User: The target is the DUF2384 domain-containing protein from Dyella.

Target sequence: MSSLNRPIHVAFVHISRLAMAIDSDLSRVEEWYESVHILELGGMTAQELVMQGSADLVIGFLRSIRCGERD

Starting nanobody, numbered sequentially along the chain: QVQLVESGGGLVQAGGSLRLSCAASGFTSSTYAMGWYRQAPGKQRELVAAINSDGRTKYADFVEGRFTISRGNAKNTVYLQMNSLSVEDTAVYYCATTRRRRSIYPEIYWGQGTQVTVSS

Expert: All structures and binding changes discussed here are computational predictions, not experimental observations.

User: Is the A33I/T97W variant worth synthesizing if my goal is tighter binding?

Expert: No, it is predicted to bind worse. In the starting baseline, the binder's Ala33 in CDR1 rests against target Leu39 and Glu40, while its Thr97 in CDR3 grazes Leu39. The design has no reliable pose. Bulkier side chains may crowd this target loop, but neither edit can be blamed alone.

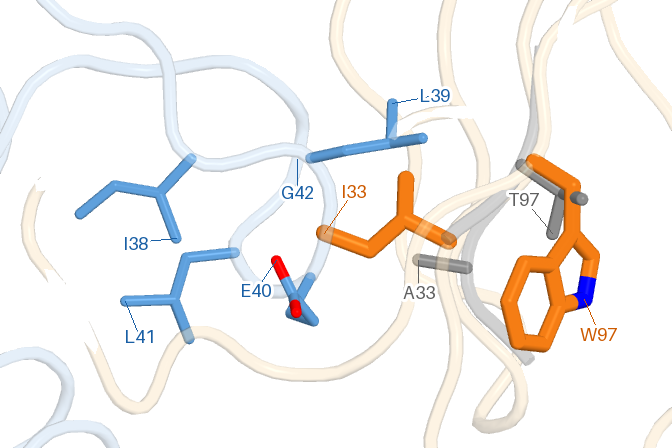
A33I/T97W overlaid on the baseline pose near target Leu39 and Glu40, with old side chains gray, new ones orange and target residues blue. The close-ups each come from a single predicted structure, whose polar contacts are dashed; the text counts only contacts that most of the models share.

User: Does K58W/T98V leave binding intact?

Expert: Yes, and predicted binding improves, making this the baseline. In CDR2, Lys58 forms a salt bridge with target Glu48. Trp58 gives that up, keeps contact with target Gly43 and Met44, and adds His37 and a backbone hydrogen bond to Gly42. In CDR3, Val98 meets target Leu39 and Glu40 as threonine does. The binder's Asn52 also gains a hydrogen bond to the Glu40 backbone. More nonpolar surface may suit this loop, though the edits' shares are unclear.

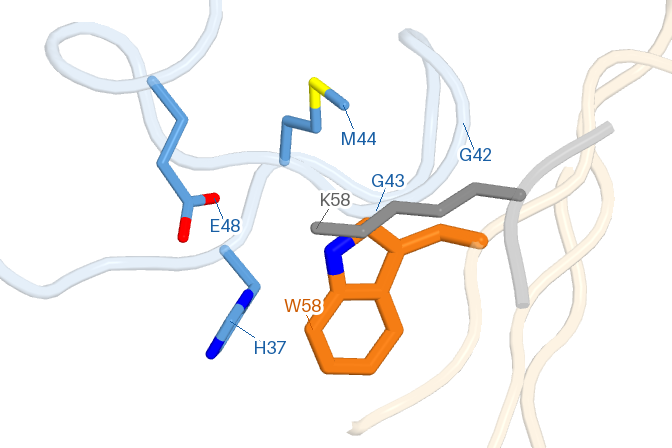
K58W beside target His37, Gly42, Gly43, Met44 and Glu48.

User: Predict the consequence of N52H/V98L for target engagement.

Expert: Much weaker engagement is expected. The binder's Asn52 lies along target Glu40 to Gly42, and its Val98 touches Leu39 and Glu40. Both replacements are larger and might disturb that fit, but the model cannot place this design with confidence.

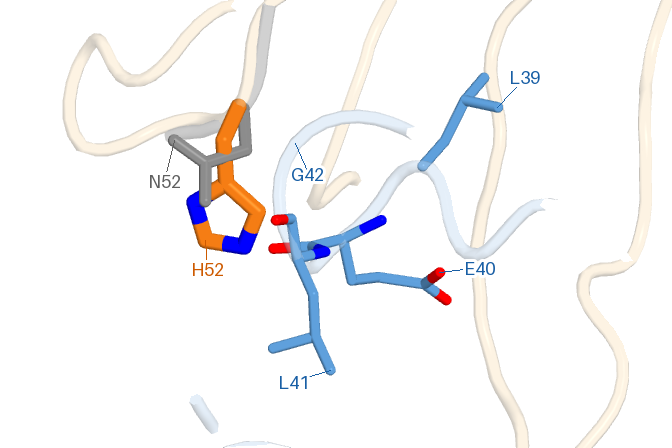
N52H overlaid on the baseline pose near target Leu39 to Gly42.

User: Is P106R worth making for tighter binding?

Expert: No, predicted binding is worse. In CDR3, Pro106 rests on target Val36, whereas Arg106 reaches Phe61 and Ile65 and forms a salt bridge with Glu40. The binder's Asn52 and Arg56 lose contact with target Gly42. Proline's rigidity may matter more than the new charge pair.

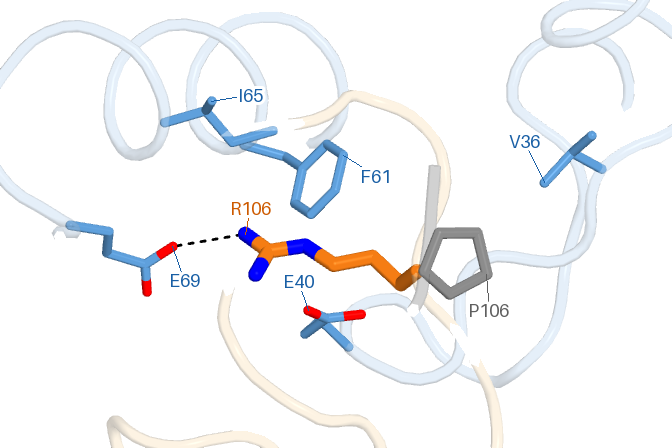
P106R with target Val36, Glu40, Phe61 and Ile65.

User: Does R100W/I104V preserve binding?

Expert: Yes, with a large predicted gain, and both edits enter the baseline. In CDR3, Arg100 has no stable partner. Trp100 lies against target Val36, Ile38, Phe61 and Ile65, hydrogen-bonds to Glu40 and pairs backbones with Arg70. An indole suits such a site, offering a broad nonpolar face and an NH donor. The binder's Val104 keeps isoleucine's contacts with target Ile22 and Trp32, trading Val29 for Ala19. This design alone cannot apportion the gain.

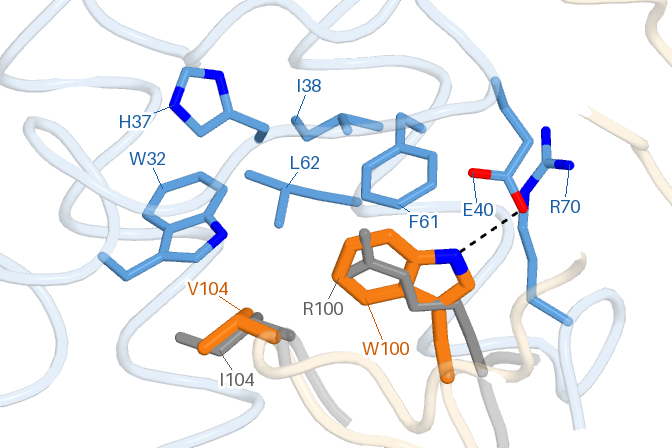
R100W/I104V with target Trp32, Ile38, Glu40, Phe61 and Arg70.

User: What would G35Y/S103L do to target engagement?

Expert: It is predicted to weaken it greatly. The binder's Gly35 in CDR1 only brushes target Leu39, as its Ser103 in CDR3 does Ile22 and Ile65. Sparse contact need not mean spare room, although without a dependable pose, crowding is a guess.

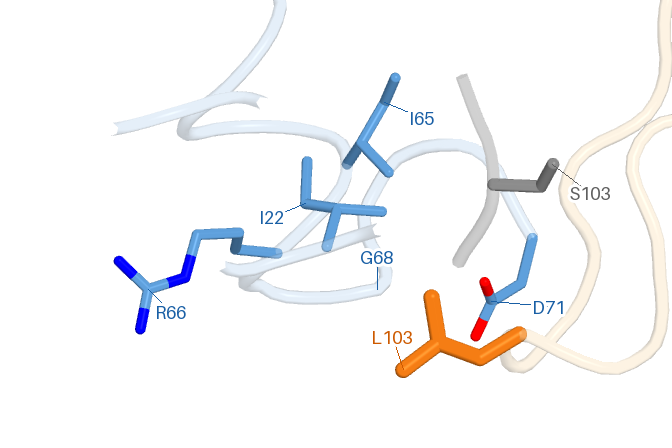
S103L overlaid on the baseline pose near target Ile22 and Ile65.

User: Should I synthesize W100I for tighter binding?

Expert: No, it is expected to bind far worse, and its pose is uncertain. Isoleucine is hydrophobic, but it cannot hydrogen-bond to target Glu40 and probably cannot span the patch from Val36 to Ile65 as the binder's Trp100 does.

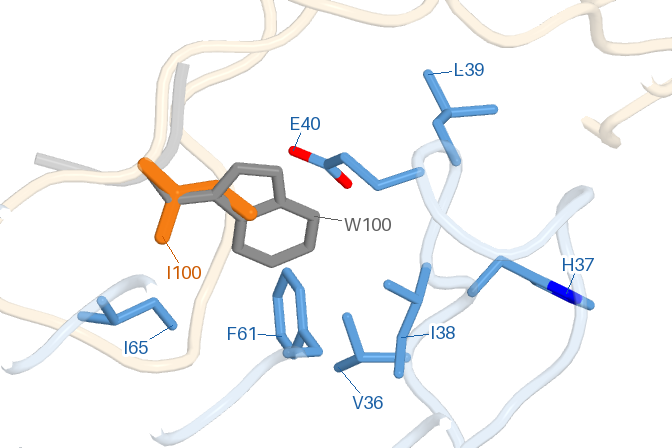
W100I with target Val36, Ile38, Glu40, Phe61 and Ile65.

User: Does W100Y/R101G leave binding intact?

Expert: No, it impairs predicted binding. The binder's Tyr100 still hydrogen-bonds to target Glu40 and touches Phe61 and Ile65, but misses Val36, Ile38 and Arg70. Its Gly101 loses arginine's contacts with target Arg70 and Asp71. New hydrogen bonds from binder Ser103 to target Asp23 and Arg28 apparently do not compensate. The smaller ring, a looser CDR3, or both could be responsible.

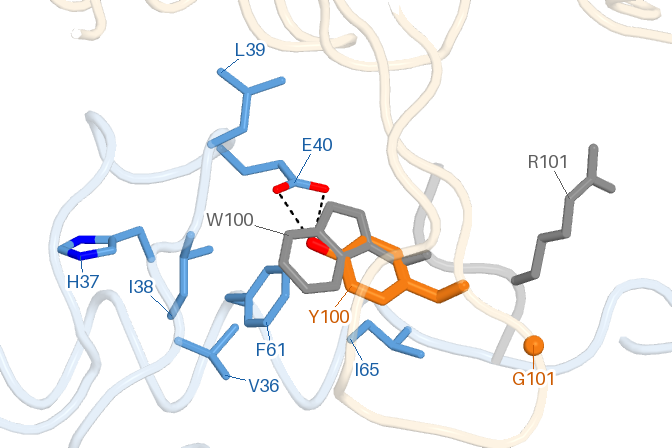
W100Y/R101G with target Val36, Ile38, Glu40 and Phe61.

User: Predict the effect of R102F on engagement.

Expert: Weaker engagement is predicted. In CDR3, Arg102 touches target Gly68 and holds Asp71 through a salt bridge and a backbone hydrogen bond. Phe102 merely touches Asp71, and the binder's Arg101 loses its backbone bond to target Arg70. The target's acidic end seems to prefer a positive partner.

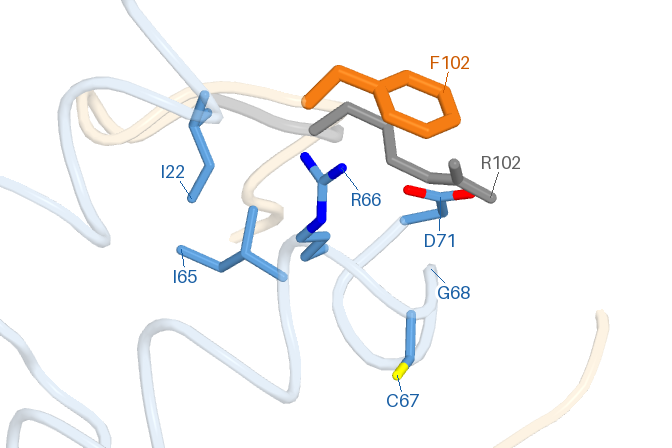
R102F near target Gly68 and Asp71.

User: Is W100N worth synthesizing for higher affinity?

Expert: No, computed binding is far worse. The binder's Asn100 keeps none of tryptophan's steady contacts, and its neighbors Arg99 and Arg101 let go of target Asp71. A short polar side chain appears unable to anchor CDR3 on the hydrophobic patch.

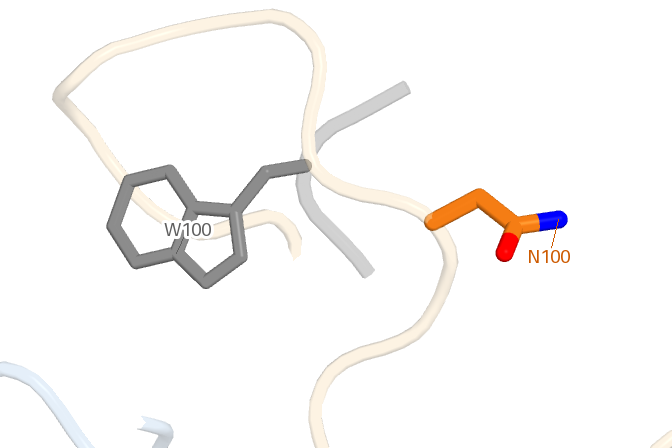
W100N with the baseline binder overlaid on the new pose and no target residue close enough to draw.

User: Does binding hold up with S103V?

Expert: No, it falls sharply in the prediction. The binder's Ser103 hardly meets the target, whereas Val103 contacts target Ala19, Ile22, Trp32 and Leu62, largely the site that binder Val104 normally fills. Its Arg99 and Arg101 lose target Asp71. This suggests that CDR3 slips out of register, gaining local contacts at the expense of others.

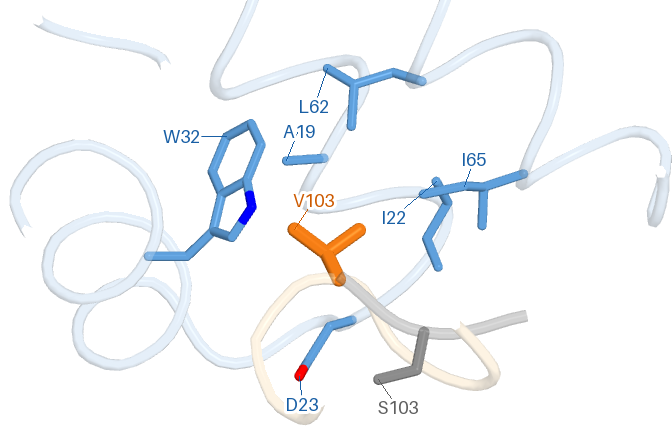
S103V among target Ala19, Ile22, Trp32 and Leu62.

User: How would V104F affect target engagement?

Expert: Expect weaker engagement. The binder's Phe104 retains valine's contacts with target Ala19, Ile22 and Trp32 and adds Asp23 and Val29. However, binder Leu47 and Ala50 lose target Leu39, and binder Arg101 loses its backbone bond to Arg70. Accommodating the ring may shift the rest of the nanobody.

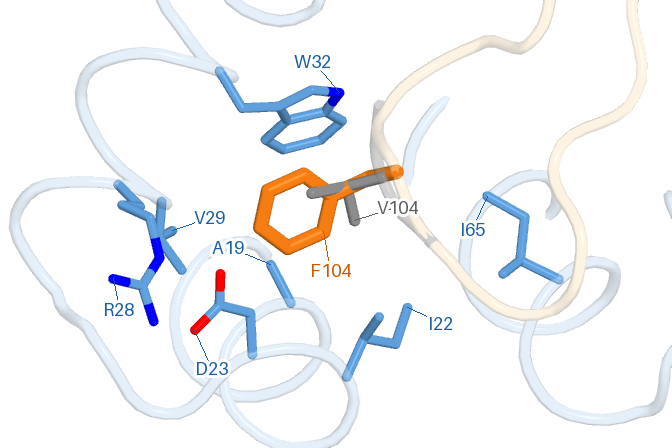
V104F among target Ala19, Ile22, Asp23, Val29 and Trp32.

User: Is V98W a good candidate for tighter binding?

Expert: No, its modelled binding is worse. The binder's Trp98 touches only target Leu39, as valine does, and its Tyr32 gains a hydrogen bond to the target's Asp71 backbone. These contacts do not explain the decline.

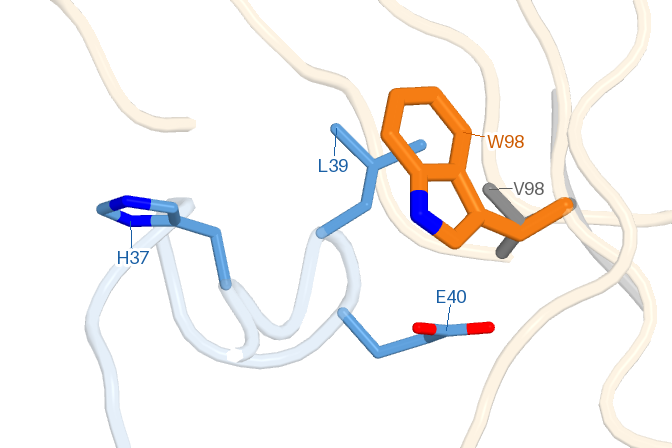
V98W beside target His37, Leu39 and Glu40.

User: Does V104I leave binding intact?

Expert: Yes, and it improves predicted binding, so the baseline returns to Ile104. This residue keeps its contacts with target Ile22 and Trp32, including the backbone hydrogen bond, and exchanges Ala19 for Asp23 and Val29. Isoleucine may fill the site better than valine without phenylalanine's bulk. The result also points to R100W as the source of the gain in R100W/I104V.

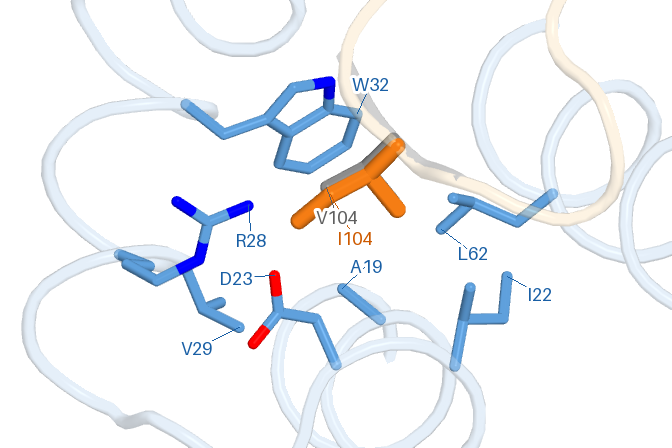
V104I among target Ile22, Asp23, Val29 and Trp32.

User: Predict the consequence of A33E/R99Y for engagement.

Expert: Predicted engagement is much weaker. The binder's Glu33 keeps alanine's contacts and bonds to the backbone of target Glu40, but brings two negative charges together. Binder Asn52 and Trp100 both lose their hydrogen bonds to Glu40, and Tyr99 in CDR3 lacks arginine's contact with target Asp71. Repulsion is plausible, though either edit may contribute.

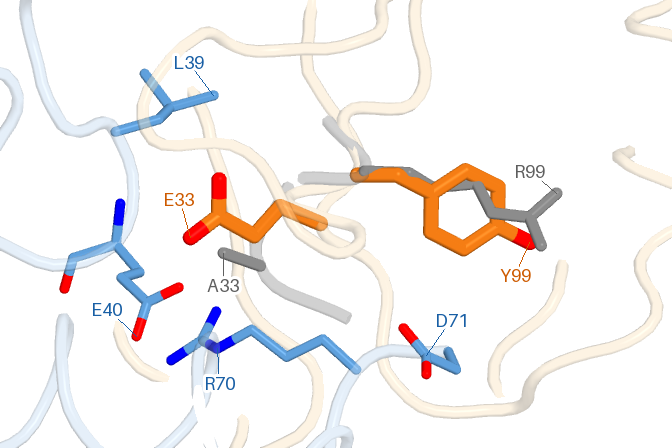
A33E/R99Y with target Leu39, Glu40, Arg70 and Asp71.

User: Would M34R/N52Y be worth making to tighten binding?

Expert: No, a large loss is predicted. Binder position 34 in CDR1 only skims target Leu39 with either side chain. In CDR2, Tyr52 replaces asparagine's hydrogen bond to the target's Glu40 backbone with bonds to the Leu39 and Gly42 backbones. These contacts leave the loss unexplained, though Met34 typically faces a nanobody's core, where a charge could be disruptive.

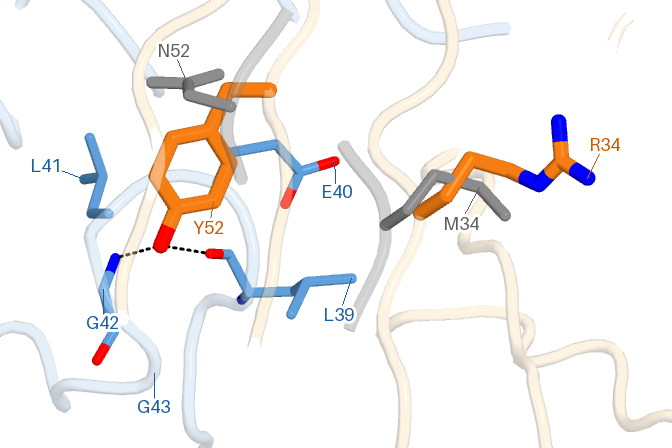
M34R/N52Y with target Leu39, Glu40 and Gly42.

User: Does G35P/I104Q preserve binding?

Expert: No, it severely impairs computed binding, and no trustworthy pose emerges. Proline may distort the binder's strand at Gly35, near target Leu39. Glutamine brings a polar amide where the binder's Ile104 meets the nonpolar target residues Ile22, Val29 and Trp32. Either could be costly.

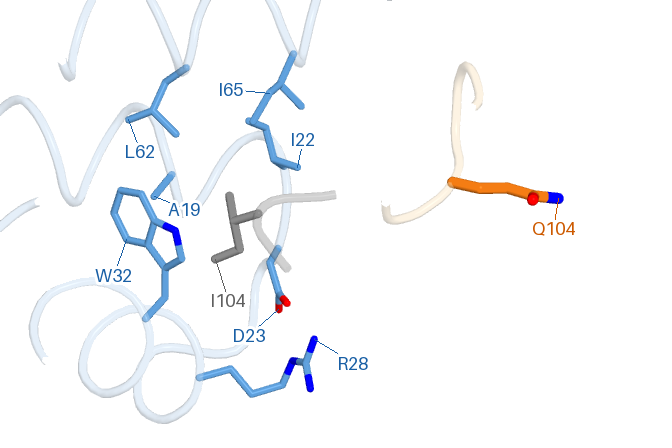
I104Q overlaid on the baseline pose near target Ile22, Asp23 and Trp32.

User: What does A50M/W100S mean for target engagement?

Expert: Far weaker engagement is predicted, with no settled pose. Methionine adds bulk where Ala50 in CDR2 meets target Leu39, and serine removes the binder's ring from target Ile38, Phe61 and Ile65. The loss agrees with the other Trp100 replacements, but the effect of A50M itself is unknown.

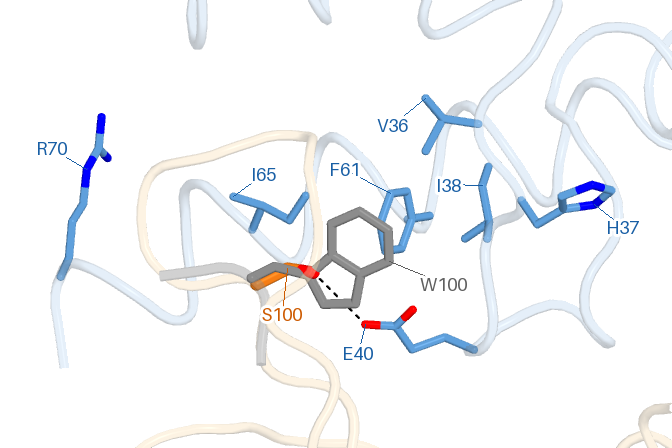
W100S with target Val36, Ile38, Glu40, Phe61 and Ile65.

User: Is N52Y/R102S worth synthesizing for tighter binding?

Expert: No, it is expected to bind much worse. Serine cannot reproduce the salt bridge from binder Arg102 to target Asp71, and tyrosine may fit poorly where binder Asn52 bonds to the target's Glu40 backbone. The pose is too uncertain to confirm either explanation.

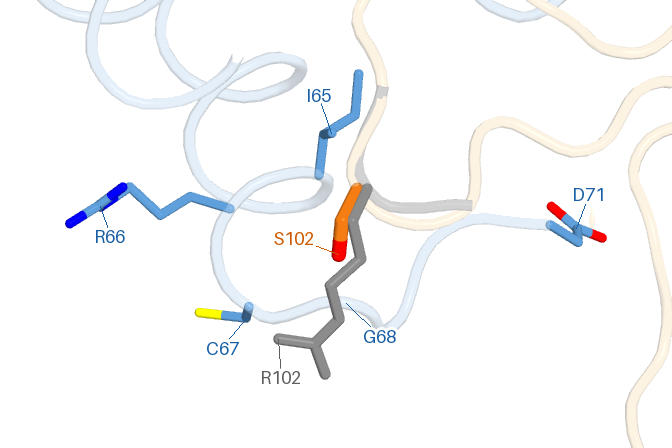
R102S near target Gly68 and Asp71.

User: Which design is best overall, and what does this target want from a binder?

Expert: The best carries K58W/T98V/R100W. It has a confidently modelled interface and is predicted to bind far better than the start.

Its sequence is: QVQLVESGGGLVQAGGSLRLSCAASGFTSSTYAMGWYRQAPGKQRELVAAINSDGRTWYADFVEGRFTISRGNAKNTVYLQMNSLSVEDTAVYYCATVRWRRSIYPEIYWGQGTQVTVSS

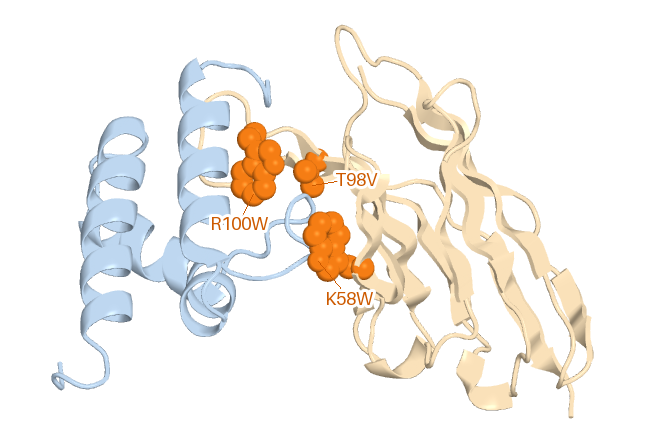
The whole final complex, with the target pale blue, the binder pale orange and the side chains that differ from the start as orange spheres.

The predictions favor a CDR3 with two hydrophobic anchors. Trp100 covers the target patch of Val36, Ile38, Phe61 and Ile65 while hydrogen-bonding to Glu40. Ile104 fits against target Ile22, Val29 and Trp32, faring better than valine or phenylalanine. Around these anchors, the binder does best with a positive Arg102 for target Asp71, a small polar Ser103 and a rigid Pro106.

Along the target loop from Leu39 to Gly42, the favored binder has compact Ala33, Ala50 and Val98, a hydrogen-bonding Asn52 and an aromatic Trp58, though most evidence there comes from paired edits.

The predictions argue against replacing the binder's Trp100, making position 103 hydrophobic or enlarging Val98. More tentatively, they discourage bulk at binder positions 33, 35 and 52, and negative charge beside target Glu40. Extra contacts at one position seem to help little when they displace the existing anchors.